# Mutations in a minibinder against an archaeal PAS domain-containing protein

The target is a PAS domain-containing protein from Archaea.

Target sequence: MAKQESKTQHEELIKGVYEQLKEVLEESKQAIYIYYDDTHKICNQRFASLLGYKSVEEWSAVNKPFTEAFVNDESQEILVTTYRNAMEDKIGSDIEVSWKKKTGESVRTKVIMVPISHNGELLALHFISKI

Starting binder sequence: SKEYWKRQLIKIVNNVFDIAIELVEKRGKISDGARDLLKVIRDLYVEAMKKDGKEPDPEIMRMIQELIDSTSNDAEELVKKLEELEDKVVKDIQ

Here is the predicted structure of the unmutated complex.
């Protein structure tokens, strides 16, 4: 009961964040993703395409641990540490990440991670660009 | 370390402003998306001043709020104001 209600609240959270940031996601020239947890994340088409996914829905539906699914081993620690720090200090960071594409190929990008709030919840907004 | 987090934040602020300006150029006004990005900038600025032991500059806070509330359709004027605001925010973070 409580578990189902919490899951529904997180689903409504990511849906609300999407609607709030829809223009940013759809109109920006940068690849973007927003992360709450491994099962509540959304991106724009540029980010999905960057990692070799056909659609935002295909990327969002991947329910493996995020770093196992998308991040090469050498970048996993810095991404997790940066995420933790951003949620704690609410400032964010600019780092480099090596991504694992769906095809198995790698792509290395700059990542600007920005903590954002929606309805009292913290999420991580990421702006991605090629080096 | 103090200089490092400020440099990181300035990169974030510049990127968010660039996106906000892009949206204003496309829409000809402060759109919902640009407004939300201005709110992100406001929150980052306030947290930066708190971390630096400083008070937010009332003029910067006023400029942010005026843009958030703007109903202007003069995109060139809005972009100039966004650029002026960016310069002031970056200087105050430094």
């Amino acid at each position: 009961m409580a578990k189902q209600e919490s899951k529904t609240q997180h689903e409504e959270l990511i849906k609300g964040v999407y609607e709030q940031l829809k223009e940013v996601l759809e109109e920006s020239k940068q690849a973007i993703y927003i992360y709450y947890d491994d099962t509540h994340k959304i991106c724009n088409q540029r980010f999905a395409s960057l990692l070799g996914y056909k659609s935002v829905e295909e990327w969002s539906a991947v329910n493996k641990p995020f770093t196992e699914a998308f991040v090469n081993d050498e970048s996993q620690e810095i991404l997790v540490t940066t995420y933790r720090n951003a949620m704690e200090d609410k400032i964010g960071s600019d780092i480099e990440v090596s991504w694992k594409k769906k095809t198995g190929e790698s792509v290395r990008t700059k990542v600007i991670m920005v903590p954002i709030s929606h309805n009292g919840e913290l999420l991580a907004l990421h702006f991605i660009s090629k080096i | 370390s103090k200089e490092y987090w400020k440099r990181q934040l300035i990169k974030i602020v510049n990127n968010v402003f660039d996106i906000a300006i892009e949206l204003v150029e496309k829409r000809g006004k402060i759109s919902d998306g640009a407004r939300d990005l201005l709110k992100v900038i406001r929150d980052l600025y306030v947290e930066a001043m708190k971390k630096d032991g400083k008070e937010p500059d009332p003029e910067i806070m006023r400029m942010i709020q005026e843009l958030i509330d703007s109903t202007s359709n003069d995109a060139e004027e809005l972009v100039k104001k966004l650029e002026e605001l960016e310069d002031k925010v970056v200087k105050d973070i430094q």

All structures described here are computed models of the binder with its target, and every outcome is a prediction drawn from them, not a measurement.

## Trial 1: D36S

The binder's D36, on helix 2, rests against target Q20. Changing it to serine is predicted to be strongly beneficial. S36 forms a hydrogen bond to the backbone of Q20, probably because its hydroxyl can donate to a backbone carbonyl, which a charged aspartate side chain cannot. D36S is carried forward.

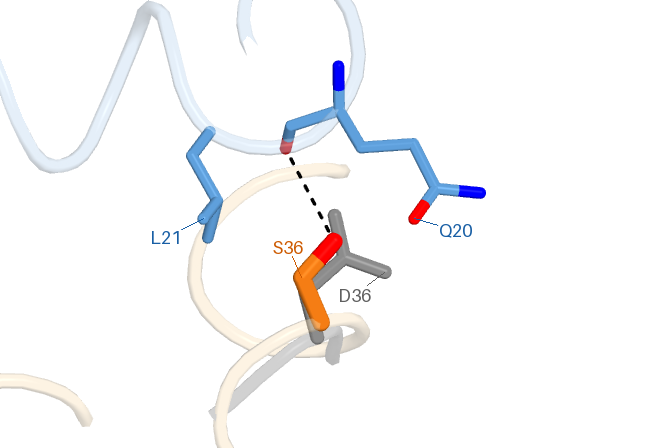
Binder mutation D36S beside target Q20 and L21, with the old side chain in gray, the new one in orange and target residues in blue. These views use one predicted model apiece and draw its polar contacts as dashes; the description keeps to bonds found in a majority of the models.

## Trial 2: R27E

R27E reverses the charge of a helix 1 arginine that forms salt bridges with target E23 and E27. The predicted effect is neutral, and the binder keeps R27. The new glutamate sits near both acidic residues, and binder S31 loses its hydrogen bond to target E23. These changes look unfavorable and do not explain the tolerance, though solvent may screen the charges.

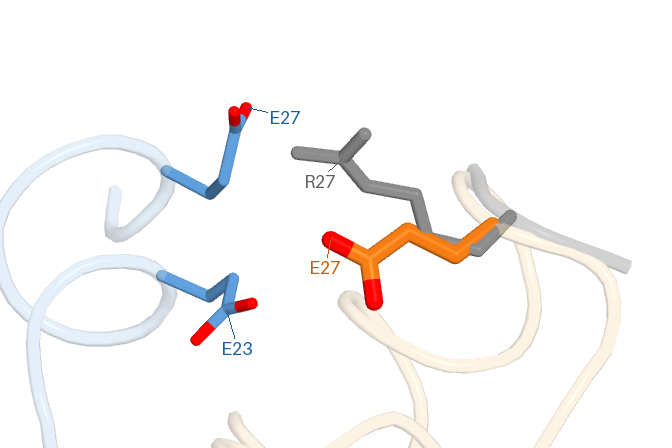
Binder mutation R27E with target E23 and E27.

## Trial 3: L37F

On helix 2, L37 touches target V24. With phenylalanine in its place, the binder underperforms the best design so far in silico. F37 reaches target L21, V24, L125 and F127, but binder S36 trades its hydrogen bond to the backbone of target Q20 for one to the side chain, and binder L44 leaves target V114. The ring may displace its neighbors, so extra contacts need not mean a better fit. L37 stays.

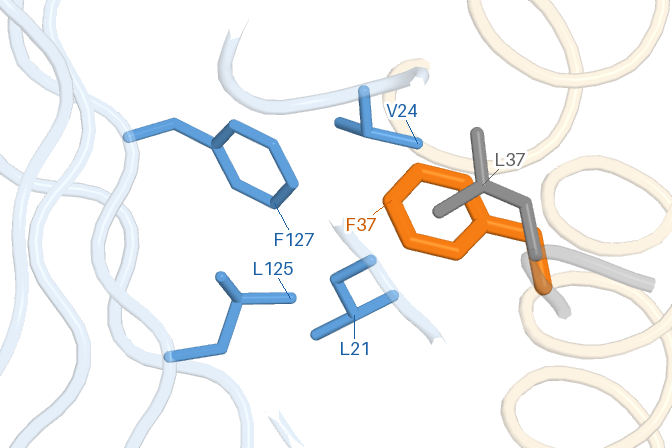
Binder mutation L37F among target L21, V24, L125 and F127.

## Trial 4: I19Q

I19Q places a polar amide on helix 1, where isoleucine lies against target F127. The predicted effect is large and positive. Q19 preserves that contact and adds hydrogen bonds to target S28 and Q30, while binder N15 also comes to touch F127. Glutamine seems to suit a mixed surface, offering methylene groups to the ring and a polar tip to the loop. I19Q joins D36S.

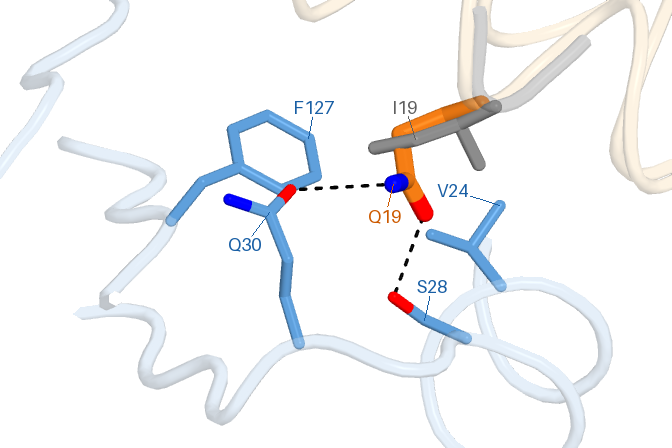
Binder mutation I19Q with target V24, S28, Q30 and F127.

## Trial 5: E22A

E22, on helix 1, leans against target K29. Trimming it to alanine is predicted to be neutral. A22 has no lasting contact with the target, which suggests that touching K29 contributes little despite the opposite charges. The best design so far retains E22.

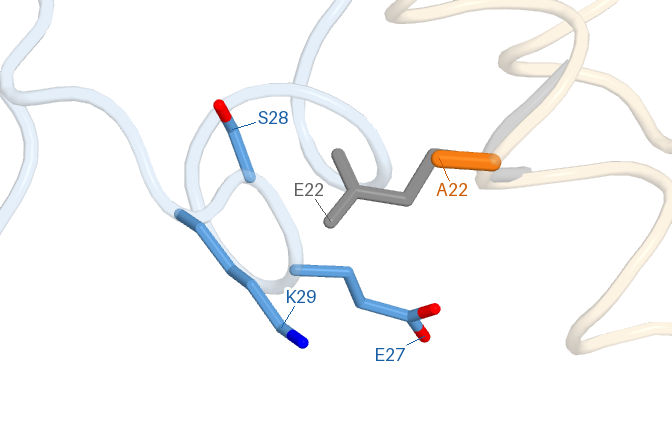
Binder mutation E22A near target E27, S28 and K29.

## Trial 6: Q19V/L37K

Valine replaces Q19, which bonds to target S28 and Q30 and touches F127, while lysine replaces L37, the neighbor of target V24. Together they are predicted to be severely deleterious. The model cannot place this binder reliably, so no new contacts can be assigned. Lost hydrogen bonds, a buried charge or both could be responsible, and this trial alone cannot separate them. Neither mutation is kept.

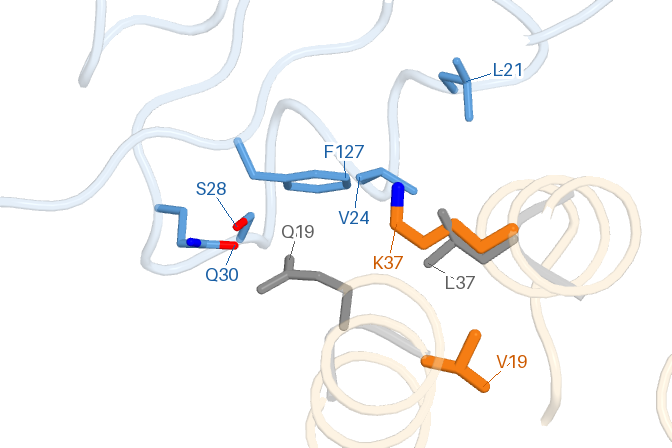
The Q19V/L37K variant laid onto the earlier design's pose, with target L21, V24, S28, Q30 and F127.

## Trial 7: E47V

E47V puts a short, branched hydrocarbon on helix 2, where glutamate meets target K90. The variant underperforms by a wide margin in silico. V47 touches target I91 instead, binder L44 parts from target V114 and P115, and binder K51 loses its salt bridge to target D89. This end of the helix may shift, perhaps because valine is a poor helix former and cannot complement the lysine's charge. E47 remains.

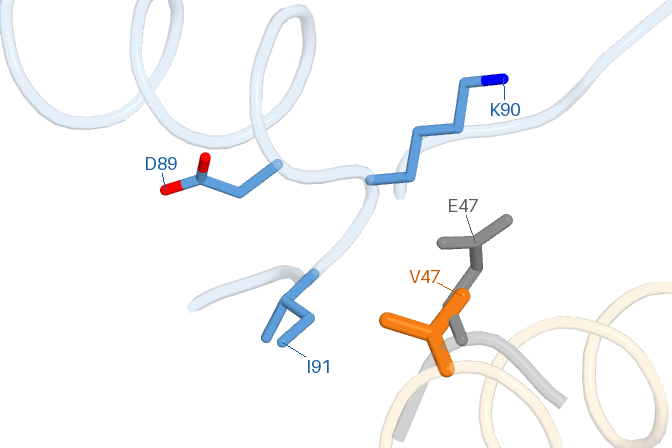
Binder mutation E47V beside target D89, K90 and I91.

## Trial 8: N15W

On helix 1, N15 hydrogen-bonds to target Q30 and contacts I112 and F127. Tryptophan here has a strongly negative predicted effect. W15 touches the same residues without the hydrogen bond. Some contacts appear elsewhere along helix 1, but binder L44 loses target I91 and V114. The likely cost is a missing polar bond combined with bulk that reseats the binder. N15 is retained.

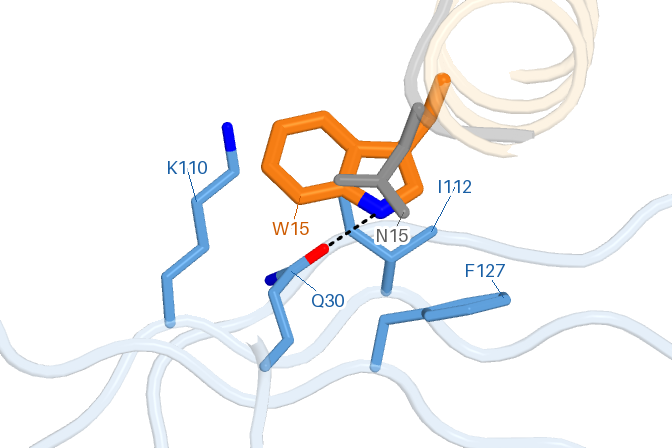
Binder mutation N15W with target Q30, K110, I112 and F127.

## Trial 9: S36G

S36G removes the side chain that touches target Q20 and bonds to its backbone. The mutation is predicted to be deleterious. G36 only grazes target Q20 and L21. Since both aspartate and glycine fall short of serine, the hydroxyl probably matters beyond small size, although glycine may also loosen the helix. S36 stays.

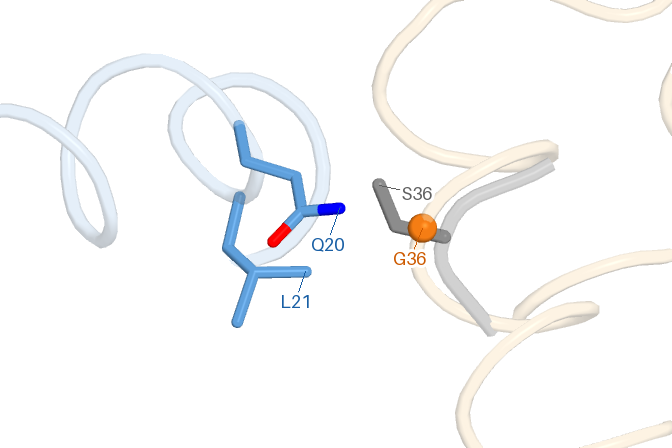
Binder mutation S36G next to target Q20 and L21.

## Trial 10: L37K

Lysine now replaces L37, the contact for target V24, with binder Q19 left intact. The predicted effect is large and negative, and again no dependable binding arrangement emerges. A charge is probably hard to accommodate on this nonpolar patch. L37K is thus sufficient to account for trial 6, leaving the effect of Q19V unknown. Leucine is kept.

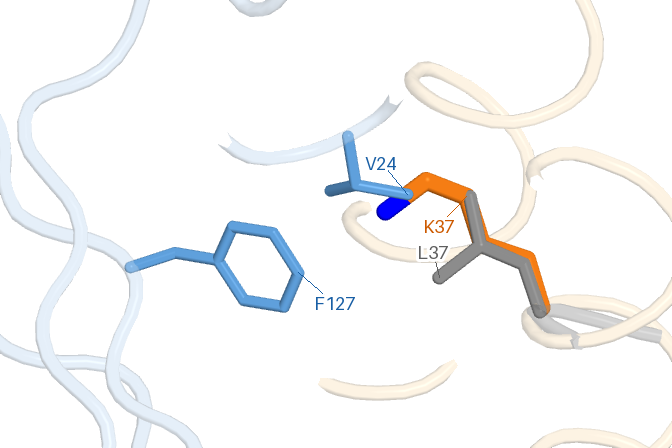
The L37K variant laid onto the earlier design's pose, with target V24 and F127.

## Trial 11: Q19T

Q19T shortens the side chain that bonds to target S28 and Q30 and lies against F127. In silico, the variant performs about as well as the best design so far. T19 holds Q30 and F127, while binder E22 picks up a hydrogen bond to target S28, which may compensate for the shorter reach. Q19 remains in place.

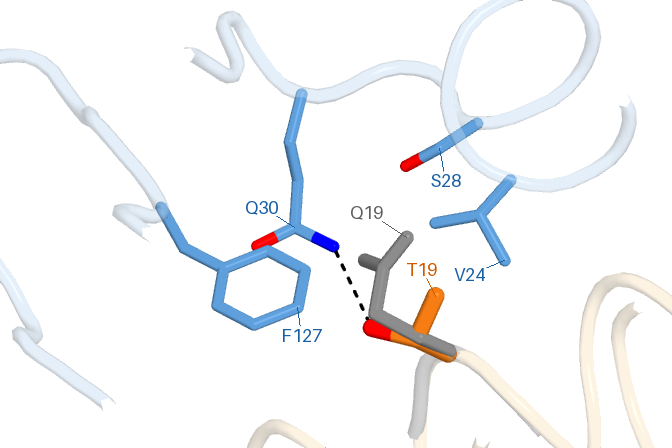
Binder mutation Q19T with target V24, S28, Q30 and F127.

## Trial 12: L9V/K11R

These conservative helix 1 mutations alter L9, which touches target I91, and K11, which rests on target D94 and forms a salt bridge with it. The pair is predicted to be neutral. V9 still reaches I91 and R11 maintains the salt bridge, plausibly enough to preserve the fit, although binder L44 loses target V114 and P115. Neither is adopted.

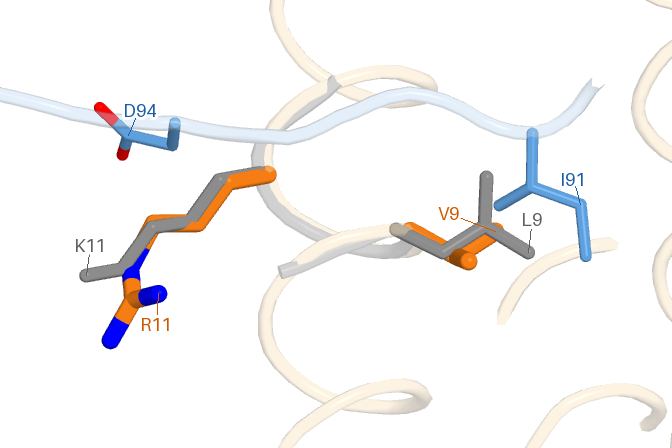
Binder mutations L9V/K11R with target I91 and D94.

## Trial 13: L44I/R62K

Isoleucine replaces L44, which sits on helix 2 against target I91, V114 and P115, and lysine replaces R62, a helix 3 residue with no stable target contact. This combination underperforms in silico and is set aside. I44 retains only V114, and K62 makes no stable contact either. Branching closer to the backbone at position 44 is the likelier cause, but neither mutation is tested alone.

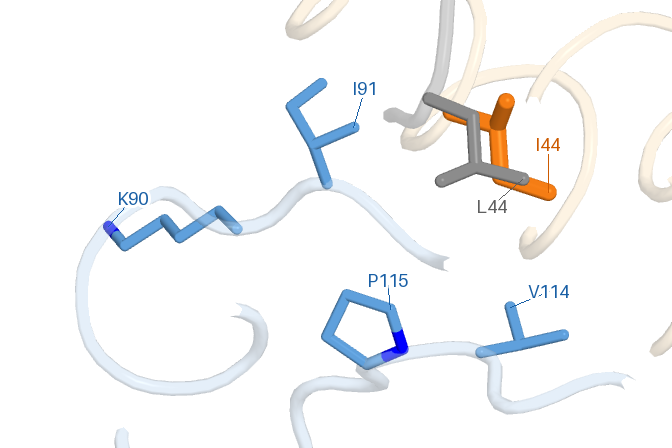
Binder mutation L44I among target K90, I91, V114 and P115.

## Trial 14: I12V/V40I

I12V shortens a helix 1 residue that touches target G92, S93, I112 and V114, while V40I lengthens a helix 2 residue that touches target I116. The pair is predicted to be beneficial. Both positions keep their partners, and target I91 gains binder W5 while losing binder L44. Redistributing nonpolar volume may seat the helices better, but the contacts give no clear reason, and neither mutation can be credited alone. Both are carried forward.

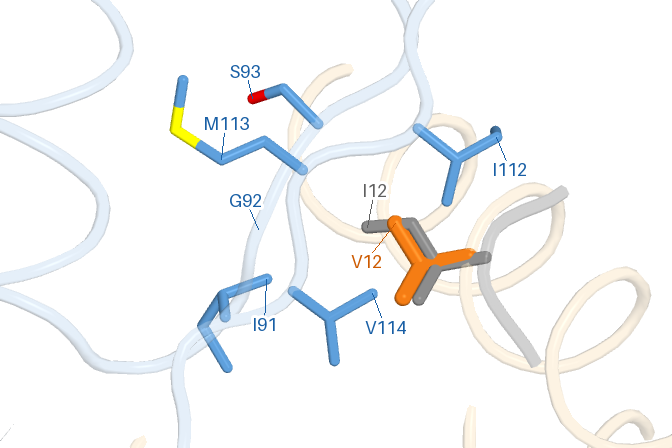
Binder mutation I12V with target I91, G92, S93, I112, M113 and V114.

## Trial 15: Q8K

Q8, on helix 1, hydrogen-bonds to the backbone of target D94. Substituting lysine has a neutral predicted effect. K8 keeps that bond, adds a salt bridge to D94 and touches target S93. An exposed ion pair may gain little over interactions with water. The binder keeps Q8.

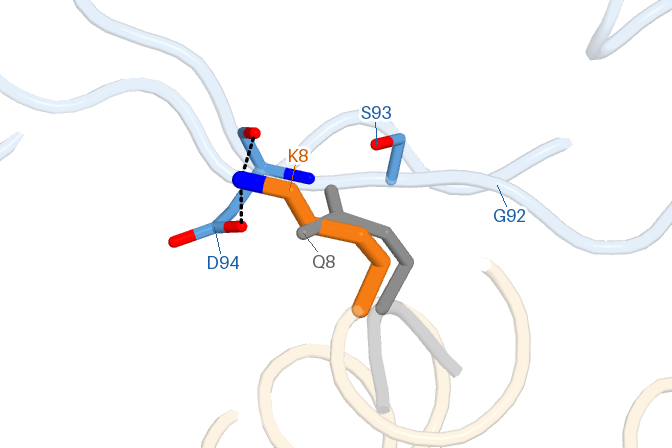
Binder mutation Q8K beside target G92, S93 and D94.

## Trial 16: Q19E

Q19E swaps an amide for a carboxylate at the binder's contact with target S28, Q30 and F127. The change is predicted to be neutral and is not retained. E19 keeps the same partners, and binder E22 gains a salt bridge to target K29. Glutamine, threonine and glutamate can all hydrogen-bond through their side chains, so that ability seems to be what isoleucine lacks here.

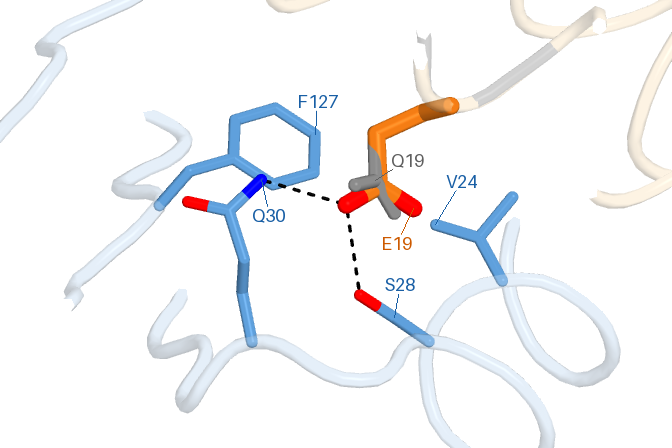
Binder mutation Q19E with target V24, S28, Q30 and F127.

## Trial 17: K11R

In the best design so far, K11 touches target D94 without a salt bridge. Arginine at this position performs about equally in silico. R11 restores the salt bridge, suggesting, as with Q8K, that extra charge pairing at target D94 adds little. K11 stays.

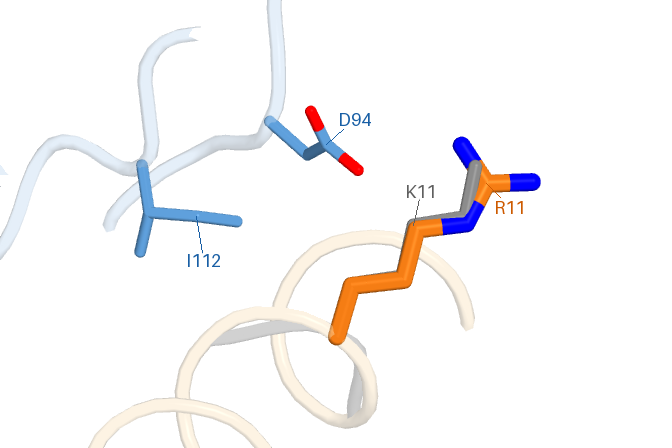
Binder mutation K11R near target D94 and I112.

## The final design: I12V/I19Q/D36S/V40I

The best design overall comes from trial 14. It far outperforms the starting binder in silico, and its interface is modeled with confidence.

Final binder sequence: SKEYWKRQLIKVVNNVFDQAIELVEKRGKISDGARSLLKIIRDLYVEAMKKDGKEPDPEIMRMIQELIDSTSNDAEELVKKLEELEDKVVKDIQ

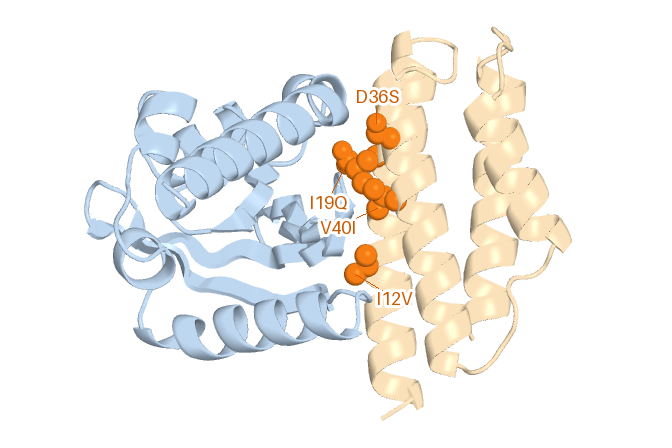
The final complex, with the target in pale blue, the binder in pale orange and side chains that differ from the start as orange spheres.

## What this target wants from a binder

The predictions favor moderately sized nonpolar side chains bordered by well-placed hydrogen bonds. The largest gains come from polar binder residues: serine at 36 for the backbone of target Q20, and glutamine at 19 for target S28 and Q30, where threonine or glutamate serves about as well. Binder N15 also bonds to target Q30 and is much preferred to tryptophan.

On the nonpolar surface, the models favor binder L37 against target V24, and the binder pair V12 and I40 against target I112, V114 and I116. Leucine is probably preferable at binder position 44, beside target V114 and P115. Glutamate at 47, facing target K90, is strongly favored over valine, whereas the substitutions tried at binder positions 8, 9, 11, 22 and 27 make little predicted difference.

The predictions argue against lysine or phenylalanine at binder position 37, a bulky ring at 15, aspartate or glycine at 36, and hydrocarbon side chains in place of the polar ones at 19 and 47.